The target was the ferredoxin subunit of biphenyl dioxygenase from Actinomycetes.

Target sequence: MSEAFELVCAVADLPEVGGAPAVVGDVRMAIVRDEDGQVHAIDELCTHGAVSLAEGDVEGCEVECWLHGARFDLRSGQPQCPPAFAPVGVYAVRVMDENVYVDPTRRINA

Starting antibody Fv, numbered sequentially along each chain: VH: EVQLQQSGAELVKPGASVKISCKASGYTSKYIPMNWVKQSRGKSLEWIGYIVPDKGRTNYNQRFKGKATLTVDKSSSTAYIQLNSLTSEDSAVYYCARNFGFEQNQLVYWGQGTSVTVSS VL: DIVMTQTTSSLSASLGDRVTISCRASQDIAEYLNWYQQKPDGTVKLLLYYADELLSGVPSRFSGSGSGTDYSLTISNLEPEDIATYYCQQTLTKVPTFGGGTKLEIK

Computed backbone of the complex, before any changes:
């Protein structure tokens, strides 16, 4: 595994569907498990406002900011509807031995 | 151990439909997607889509929207793919496959494959 | 869609050889790459995930390497059961895509 991957949490530390906040390297992130069981690492703060996406509602492979309803695709970080117009960062994730590793140096969405 | 057993080979006429089953046994989770993969003769593998058994949520490769319909019967732990409006381009082996657990994007368990032949 | 290219479609080698199978992605895939083995009877097995992580139960003579767009599978000490076609697959994007396969034959 690349040296830049850091152990963040166990998969069991995440909601079955939903997210948890984490600081990985110097980056505030939301670690989010989607309805299909996949784990994503994204910037914690909604680009529309400074609200934690770790507390957002997850539906399918999207997360919704609880304050203003901005929705983001968890794979691409792209906003799916107003009021957000800018994507959130998405970071490389590995799930190994029921543990979540994230590379905070590698934003995988351009 | 998860085992995936697919229904038998199909010989069908152009324009017809076919429905292939994939029965899961052993440890399974209704939250883990069942994927379907196509392999035409002498060609690579193509991902068709997946279905999540719990709520029947689907995700399709755009190339197969309208061609393939994925369904699941949770009571029998059986997933299905229906292929519509068949042409010779649909002749292939079709596999079901799924991940072991919540480890992402690793298709660890595969069915034996179902051969579909579309003939005139 | 991300195009995965395995430029070598067929490879012949002797028992005991070391072989390397290459895979190139049309863009950086951040090591979101699996390797699969398909036996002549159609049986498919996952060998490696995240480019270099060996699945439990897969022999240690299989190894993976690479980053960015360039990846490889290495089989050391080739054995008769290694006769198969090997596929890479990227899993970075919503539509996972496979390479064209590299058929390994024992001469």
């Amino acid at each position: 595994m690349s040296e830049a991957f850091e152990l963040v949490c166990a998969v069991a530390d995440l909601p079955e569907v939903g997210g948890a906040p984490a600081v990985v390297g110097d980056v505030r992130m939301a670690i989010v498990r989607d309805e299909d069981g996949q784990v994503h690492a994204i910037d914690e703060l909604c680009t529309h406002g400074a609200v934690s996406l770790a507390e957002g509602d997850v539906e399918g492979c999207e997360v919704e900011c609880w304050l203003h309803g901005a929705r983001f695709d968890l794979r691409s970080g792209q906003p799916q509807c107003p009021p957000a117009f800018a994507p959130v960062g998405v970071y490389a994730v590995r799930v190994m031995d029921e543990n979540v590793y994230v590379d905070p140096t590698r934003r995988i969405n351009a | 151990e998860v085992q995936l057993q697919q229904s038998g080979a199909e010989l069908v006429k152009p324009g017809a439909s076919v429905k292939i089953s994939c029965k899961a046994s052993g440890y399974t989770s209704k939250y883990i997607p069942m994927n379907w993969v196509k392999q035409s003769r002498g060609k690579s593998l193509e991902w068709i889509g997946y279905i999540v058994p719990d709520k029947g949520r689907t995700n399709y490769n755009q190339r197969f929207k309208g061609k393939a319909t994925l369904t699941v019967d949770k009571s029998s732990s059986t997933a299905y793919i229906q292929l519509n409006s068949l042409t010779s381009e649909d002749s292939a082996v079709y596999y079901c496959a799924r991940n072991f657990g919540f480890e992402q994007n690793q298709l660890v368990y595969w069915g034996q494959g179902t051969s579909v032949t579309v003939s005139s | 869609d991300i195009v995965m290219t395995q430029t070598t479609s067929s490879l012949s080698a002797s028992l005991g050889d070391r072989v390397t199978i290459s895979c190139r992605a049309s863009q950086d895939i951040a090591e979101y790459l699996n390797w699969y083995q398909q036996k002549p009877d159609g049986t498919v097995k996952l060998l490696l995930y995240y480019a270099d992580e060996l699945l439990s139960g897969v022999p240690s003579r299989f190894s993976g390497s690479g980053s960015g767009t360039d990846y490889s599978l290495t089989i050391s000490n080739l054995e008769p059961e290694d006769i198969a076609t090997y596929y890479c697959q990227q899993t970075l994007t919503k539509v996972p895509t496979f390479g064209g396969g590299t058929k390994l034959e024992i001469k």

All structures were computed, and each mutation's effect was inferred from how a predictive model scored the interface, not from measurement.

## Variant 1

Heavy R57L with light Y50K/T93Y was far inferior by the score to the parent, the starting design, and could not be placed reliably on the target. In the parent, heavy Arg57 in CDR-H2 formed a salt bridge with target Asp36, which leucine cannot do. Light Tyr50 in CDR-L2 lay against target Arg94 and Met96 and hydrogen-bonded to the Val95 backbone; lysine there may have been repelled by Arg94. Light Thr93 in CDR-L3 only grazed target Arg75.

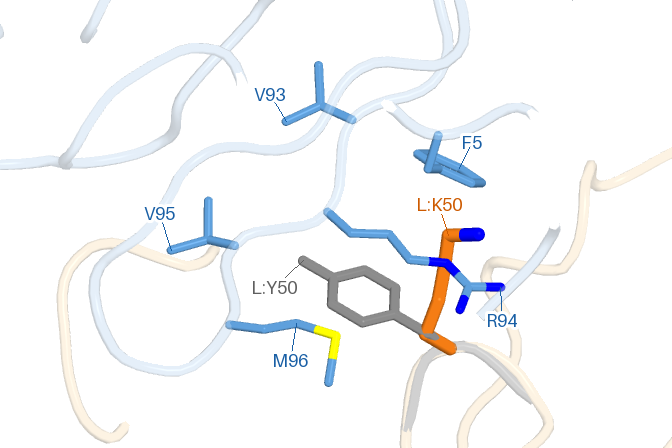
Light Y50K overlaid on the parent's pose near target Arg94, Val95 and Met96, with the old side chain gray, the new orange and target residues blue. Throughout, dashed lines are the polar contacts of just the one model drawn; the description keeps to bonds found in a majority of the models.

## Variant 2

Light D28K/E31Q also scored as far inferior, leaving the binding mode uncertain. In CDR-L1, Glu31 had paired with target Arg106, while Asp28 had no stable contact. Removing two negative charges and adding a positive one probably made this loop a poor match for the arginine.

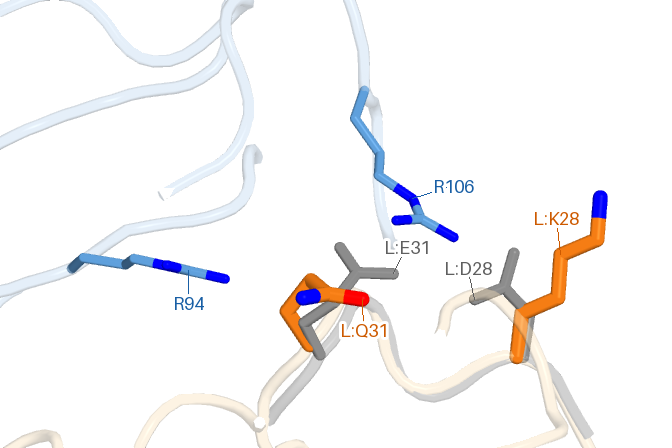
Light D28K/E31Q overlaid on the parent's pose, with target Arg94 and Arg106.

## Variant 3

The score rated heavy V52L with light Y32I far inferior, and no dependable complex emerged. Heavy Val52 had rested against target Asp36. Light Tyr32 in CDR-L1 had covered target Ala92 and Ile108 and hydrogen-bonded to the Val93 backbone. Isoleucine lacks both ring and hydroxyl, a plausible cause, although the added bulk at heavy 52 may have contributed.

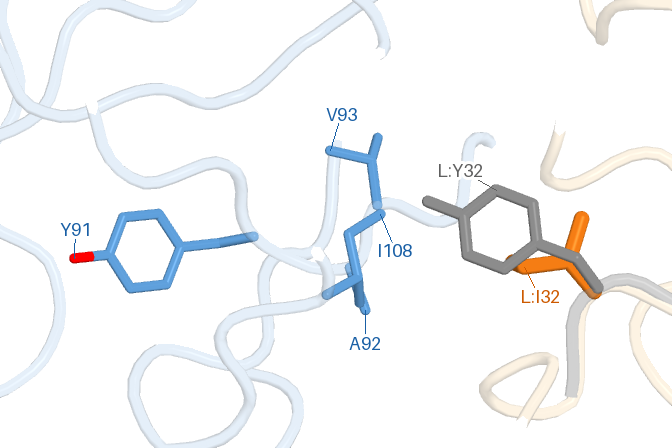
Light Y32I overlaid on the parent's pose near target Ala92, Val93 and Ile108.

## Variant 4

Light Y50W/T93I was far inferior by the score, with an unresolved pose. Tryptophan kept position 50 aromatic, but it is larger and lacks the hydroxyl suited to the backbone of target Val95. Aromaticity alone may therefore have been insufficient, though the mutation at the peripheral Thr93 was not tested separately.

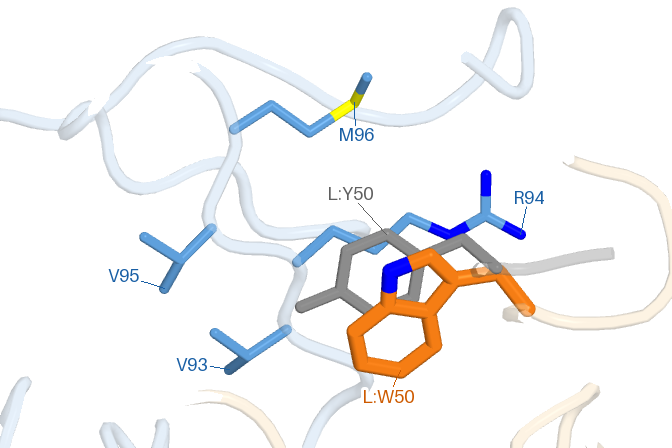
Light Y50W beside target Val93, Arg94, Val95 and Met96.

## Variant 5

Heavy F102L/N105P with light Y49D proved far inferior and gave no trustworthy placement. In CDR-H3, Phe102 had contacted target Val11, Arg33 and Gly37, and Asn105 had hydrogen-bonded to target Gln38. Light Tyr49, a framework residue, had brushed target Met96. Proline may have distorted the loop, or aspartate disturbed the framework beside it.

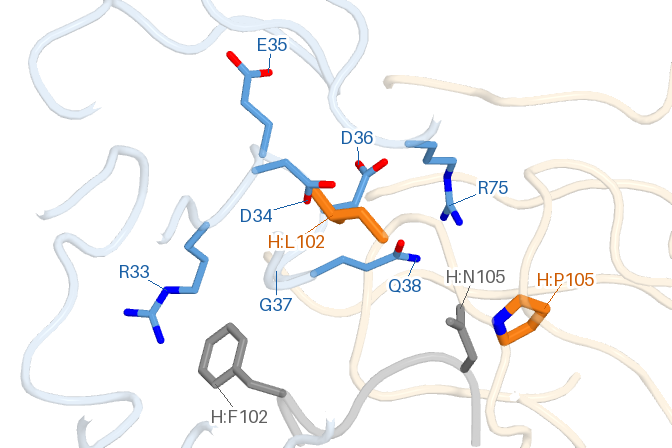
Heavy F102L/N105P overlaid on the parent's pose near target Arg33, Gly37 and Gln38.

## Variant 6

Heavy F102R/N105L was superior by the score and became the parent. Arg102 still touched target Gly37 and reached a salt bridge with target Glu16, despite lying near the like-charged Arg33. Leu105 gave up the hydrogen bond to Gln38 and made no lasting contact. Heavy Glu103 gained contact with target Val11, while heavy Tyr31 ceased to lean on Glu16. The new ion pair may have helped, but neither mutation was isolated.

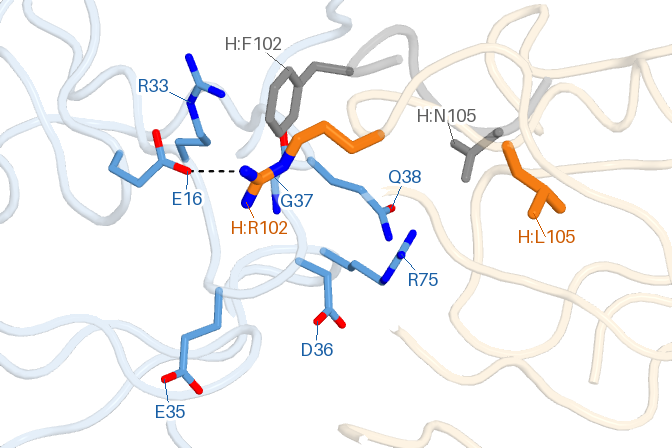
Heavy F102R/N105L with target Glu16, Arg33, Gly37 and Gln38.

## Variant 7

Heavy R102S with light L92I scored about level with the parent, which was kept. Ser102 lost the salt bridge but touched target Val11 and hydrogen-bonded to Glu98, while heavy Tyr31 engaged target Glu16. Light Ile92 preserved the backbone hydrogen bond to target Arg75, although a salt bridge that light Asp28 made with Arg106 in the parent disappeared. Arginine thus seemed dispensable at 102 when other polar contacts compensated.

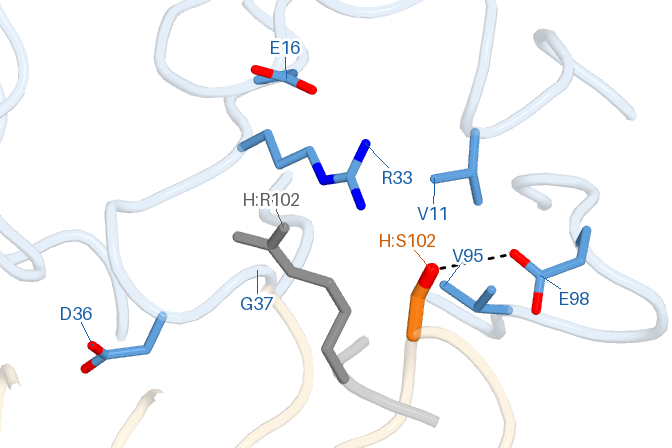
Heavy R102S with target Val11, Glu16, Arg33 and Glu98.

## Variant 8

By the score, heavy R57P with light L92M was inferior. Arg57 had bridged both Glu35 and Asp36 in an acidic target loop, whereas proline engaged neither. Light Met92 retained the backbone bond to target Arg75 and added contact with Ile108, so the lost charge pairing was the likelier cause.

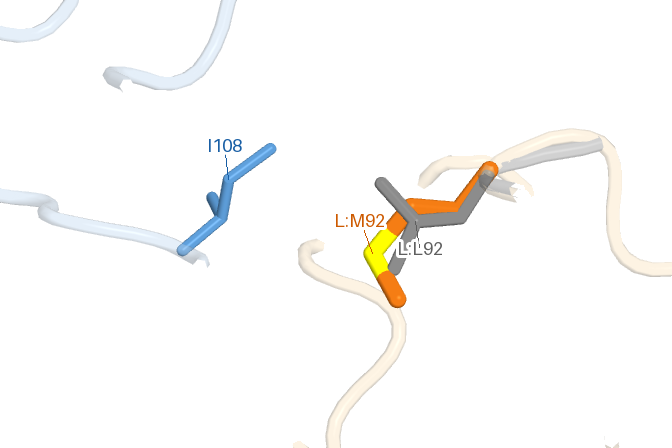
Light L92M beside target Ile108.

## Variant 9

Heavy Q104Y with light E31W/T93S ranked as inferior. The pose shifted, and light Trp31 spread across target Val90 to Ala92 and Arg106 to Ile108 in place of the salt bridge. Heavy Tyr104 left target Val95 for Gln38 and Arg75, while light Ser93 remained marginal. Heavy Glu103 lost its valine contacts, and heavy Asp54 approached the like-charged target Glu16. Broader aromatic contact apparently did not repay these costs.

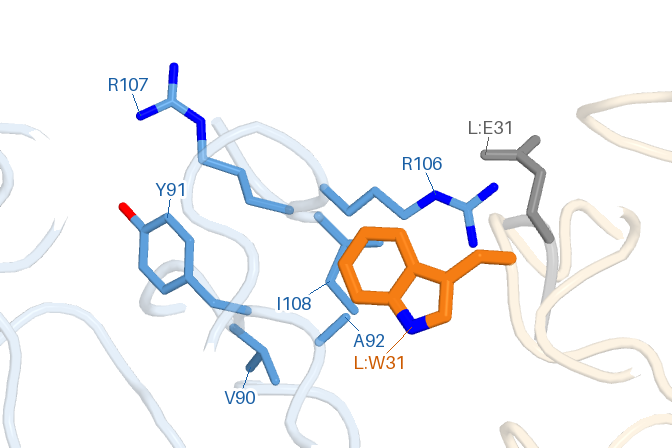
Light E31W near target Tyr91, Arg106 and Ile108, with the parent overlaid on the new pose.

## Variant 10

Light Y50D/L92F came out far inferior, without a well-defined complex. Aspartate might have complemented target Arg94, but it could hardly replace the tyrosine's ring against Met96 or its reach to the Val95 backbone. Position 92 had bonded through its backbone, although phenylalanine could have crowded the site.

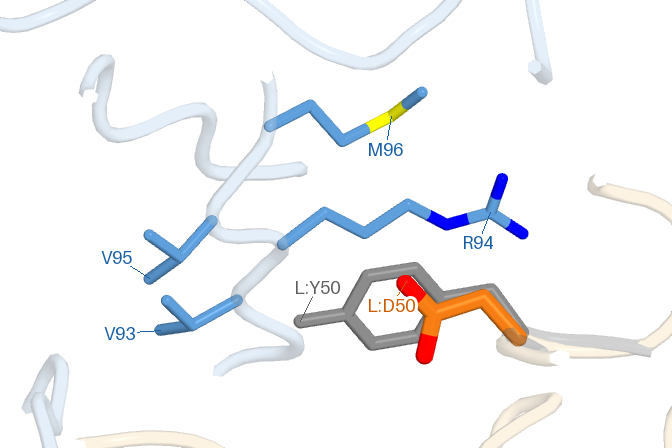
Light Y50D overlaid on the parent's pose near target Arg94, Val95 and Met96.

## Variant 11

Heavy Y50V/E103D with light E53R was far inferior by the score, and its orientation was uncertain. Valine removed heavy Tyr50's capacity to hydrogen-bond to target Asp36, and aspartate shortened a side chain that had lain against target Val11 and Val95. Light Glu53 in CDR-L2 had paired with target Arg94, so arginine presumably introduced repulsion. Any of these could have been responsible.

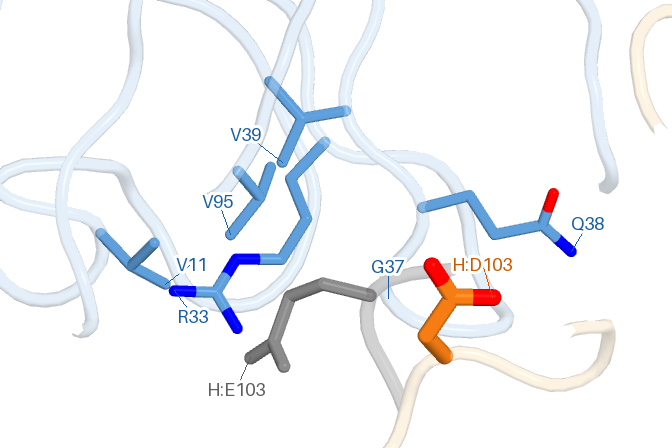
Heavy E103D overlaid on the parent's pose near target Val11, Arg33 and Val95.

## Variant 12

Heavy V52L with light E31R/T93D likewise scored as far inferior and yielded no convincing pose. Heavy Val52 and light Thr93 had only skimmed the target, but light Glu31 had paired with target Arg106. Charge reversal was the likeliest cause, consistent with the poorer scores of the variants carrying glutamine or tryptophan there.

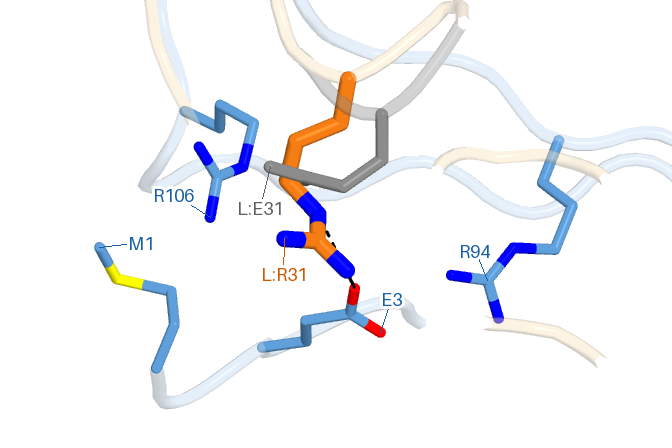
Light E31R near target Arg94 and Arg106.

## Variant 13

The score judged heavy Q104N/V108L with light T93S superior, and this became the parent. Gln104 had simply lain against target Val95; the shorter asparagine hydrogen-bonded to its backbone, perhaps fitting the strand more precisely. Heavy Arg102 added a bond to the target Glu16 backbone, and heavy Leu105 settled against Gln38. Heavy Leu108 made no persistent contact and light Ser93 stayed peripheral, though indirect contributions remained possible.

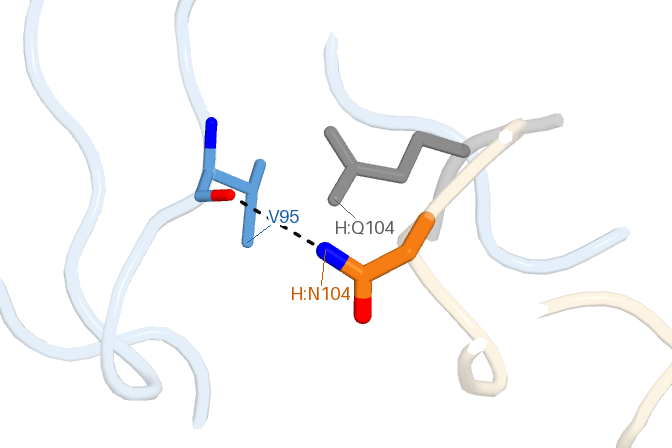
Heavy Q104N beside target Val95.

## Variant 14

Heavy P33I with light V95T was superior by the score and was carried forward. In CDR-H1, Pro33 had grazed target Asp36, and isoleucine grazed Gln38 as well. Light residue 95 in CDR-L3 had no stable target contact before or after. The contacts did not explain the gain.

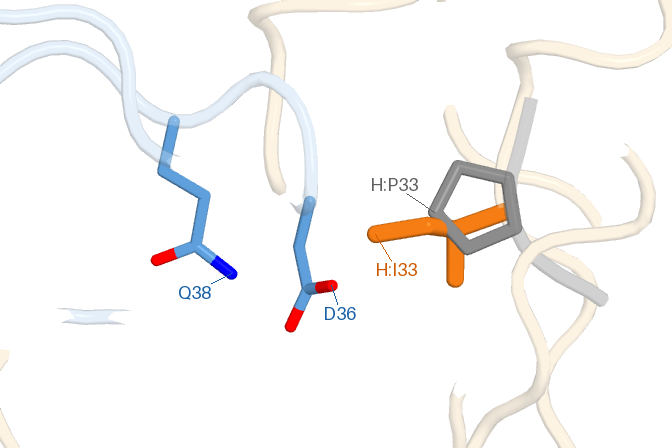
Heavy P33I beside target Asp36 and Gln38.

## Variant 15

Heavy I33V/R57G was far inferior by the score, so the parent stood. Gly57 forfeited the salt bridges to target Glu35 and Asp36, Val33 lost isoleucine's faint contacts, and heavy Val52 no longer rested on Asp36. As with leucine and proline at 57, losing the arginine probably mattered most.

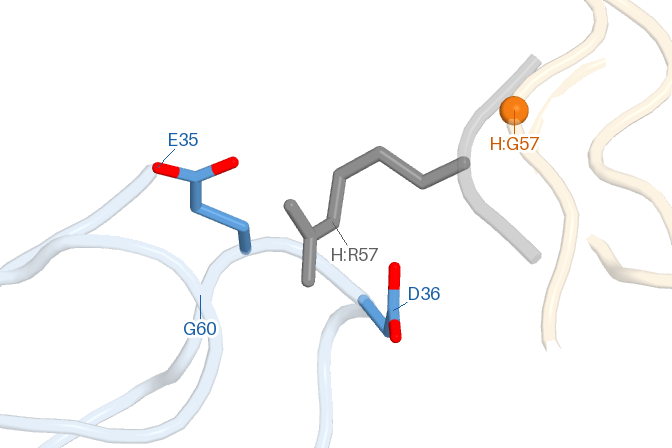
Heavy R57G near target Glu35, Asp36 and Gly60.

## The resulting design

Variant 14 was the best overall, far superior by the score to the starting design and with a confidently predicted interface. It carried heavy P33I/F102R/Q104N/N105L/V108L and light T93S/V95T.

Final sequence: VH: EVQLQQSGAELVKPGASVKISCKASGYTSKYIIMNWVKQSRGKSLEWIGYIVPDKGRTNYNQRFKGKATLTVDKSSSTAYIQLNSLTSEDSAVYYCARNFGRENLQLLYWGQGTSVTVSS VL: DIVMTQTTSSLSASLGDRVTISCRASQDIAEYLNWYQQKPDGTVKLLLYYADELLSGVPSRFSGSGSGTDYSLTISNLEPEDIATYYCQQTLSKTPTFGGGTKLEIK

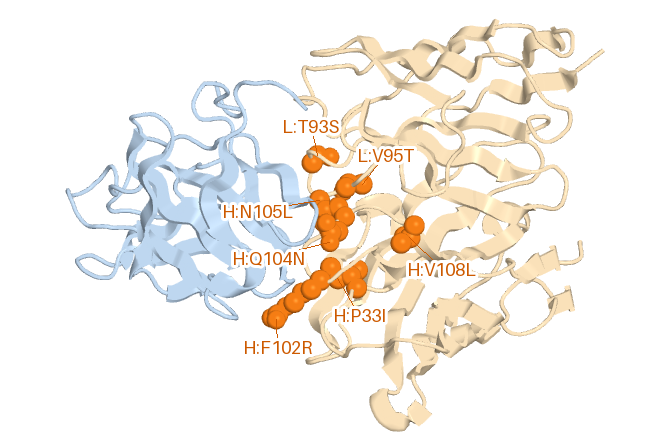
The whole final complex, with the target pale blue, the binder pale orange and side chains that differ from the start as orange spheres.

The predictions favored matching the target's charged patches. Heavy Arg57 faced Glu35 and Asp36, supported by heavy Tyr50 and Val52, while light Glu31 and Glu53 faced Arg106 and Arg94. They also favored side chains that hydrogen-bonded to the backbone of the target's Val93 to Met96 strand: tyrosines at light 32 and 50, whose rings added nonpolar contact, and asparagine at heavy 104.

In CDR-H3, Glu103 lay against target valines and paired with Arg33, and Leu105 contacted Gln38. Position 102 accepted either arginine or serine, each finding a target glutamate.

The predictions disfavored removing or reversing the charges at heavy 57 and light 31 and 53, and replacing the interface tyrosines, even with tryptophan at light 50. Because every variant combined mutations, these preferences remained inferences, strongest where several substitutions at one position agreed.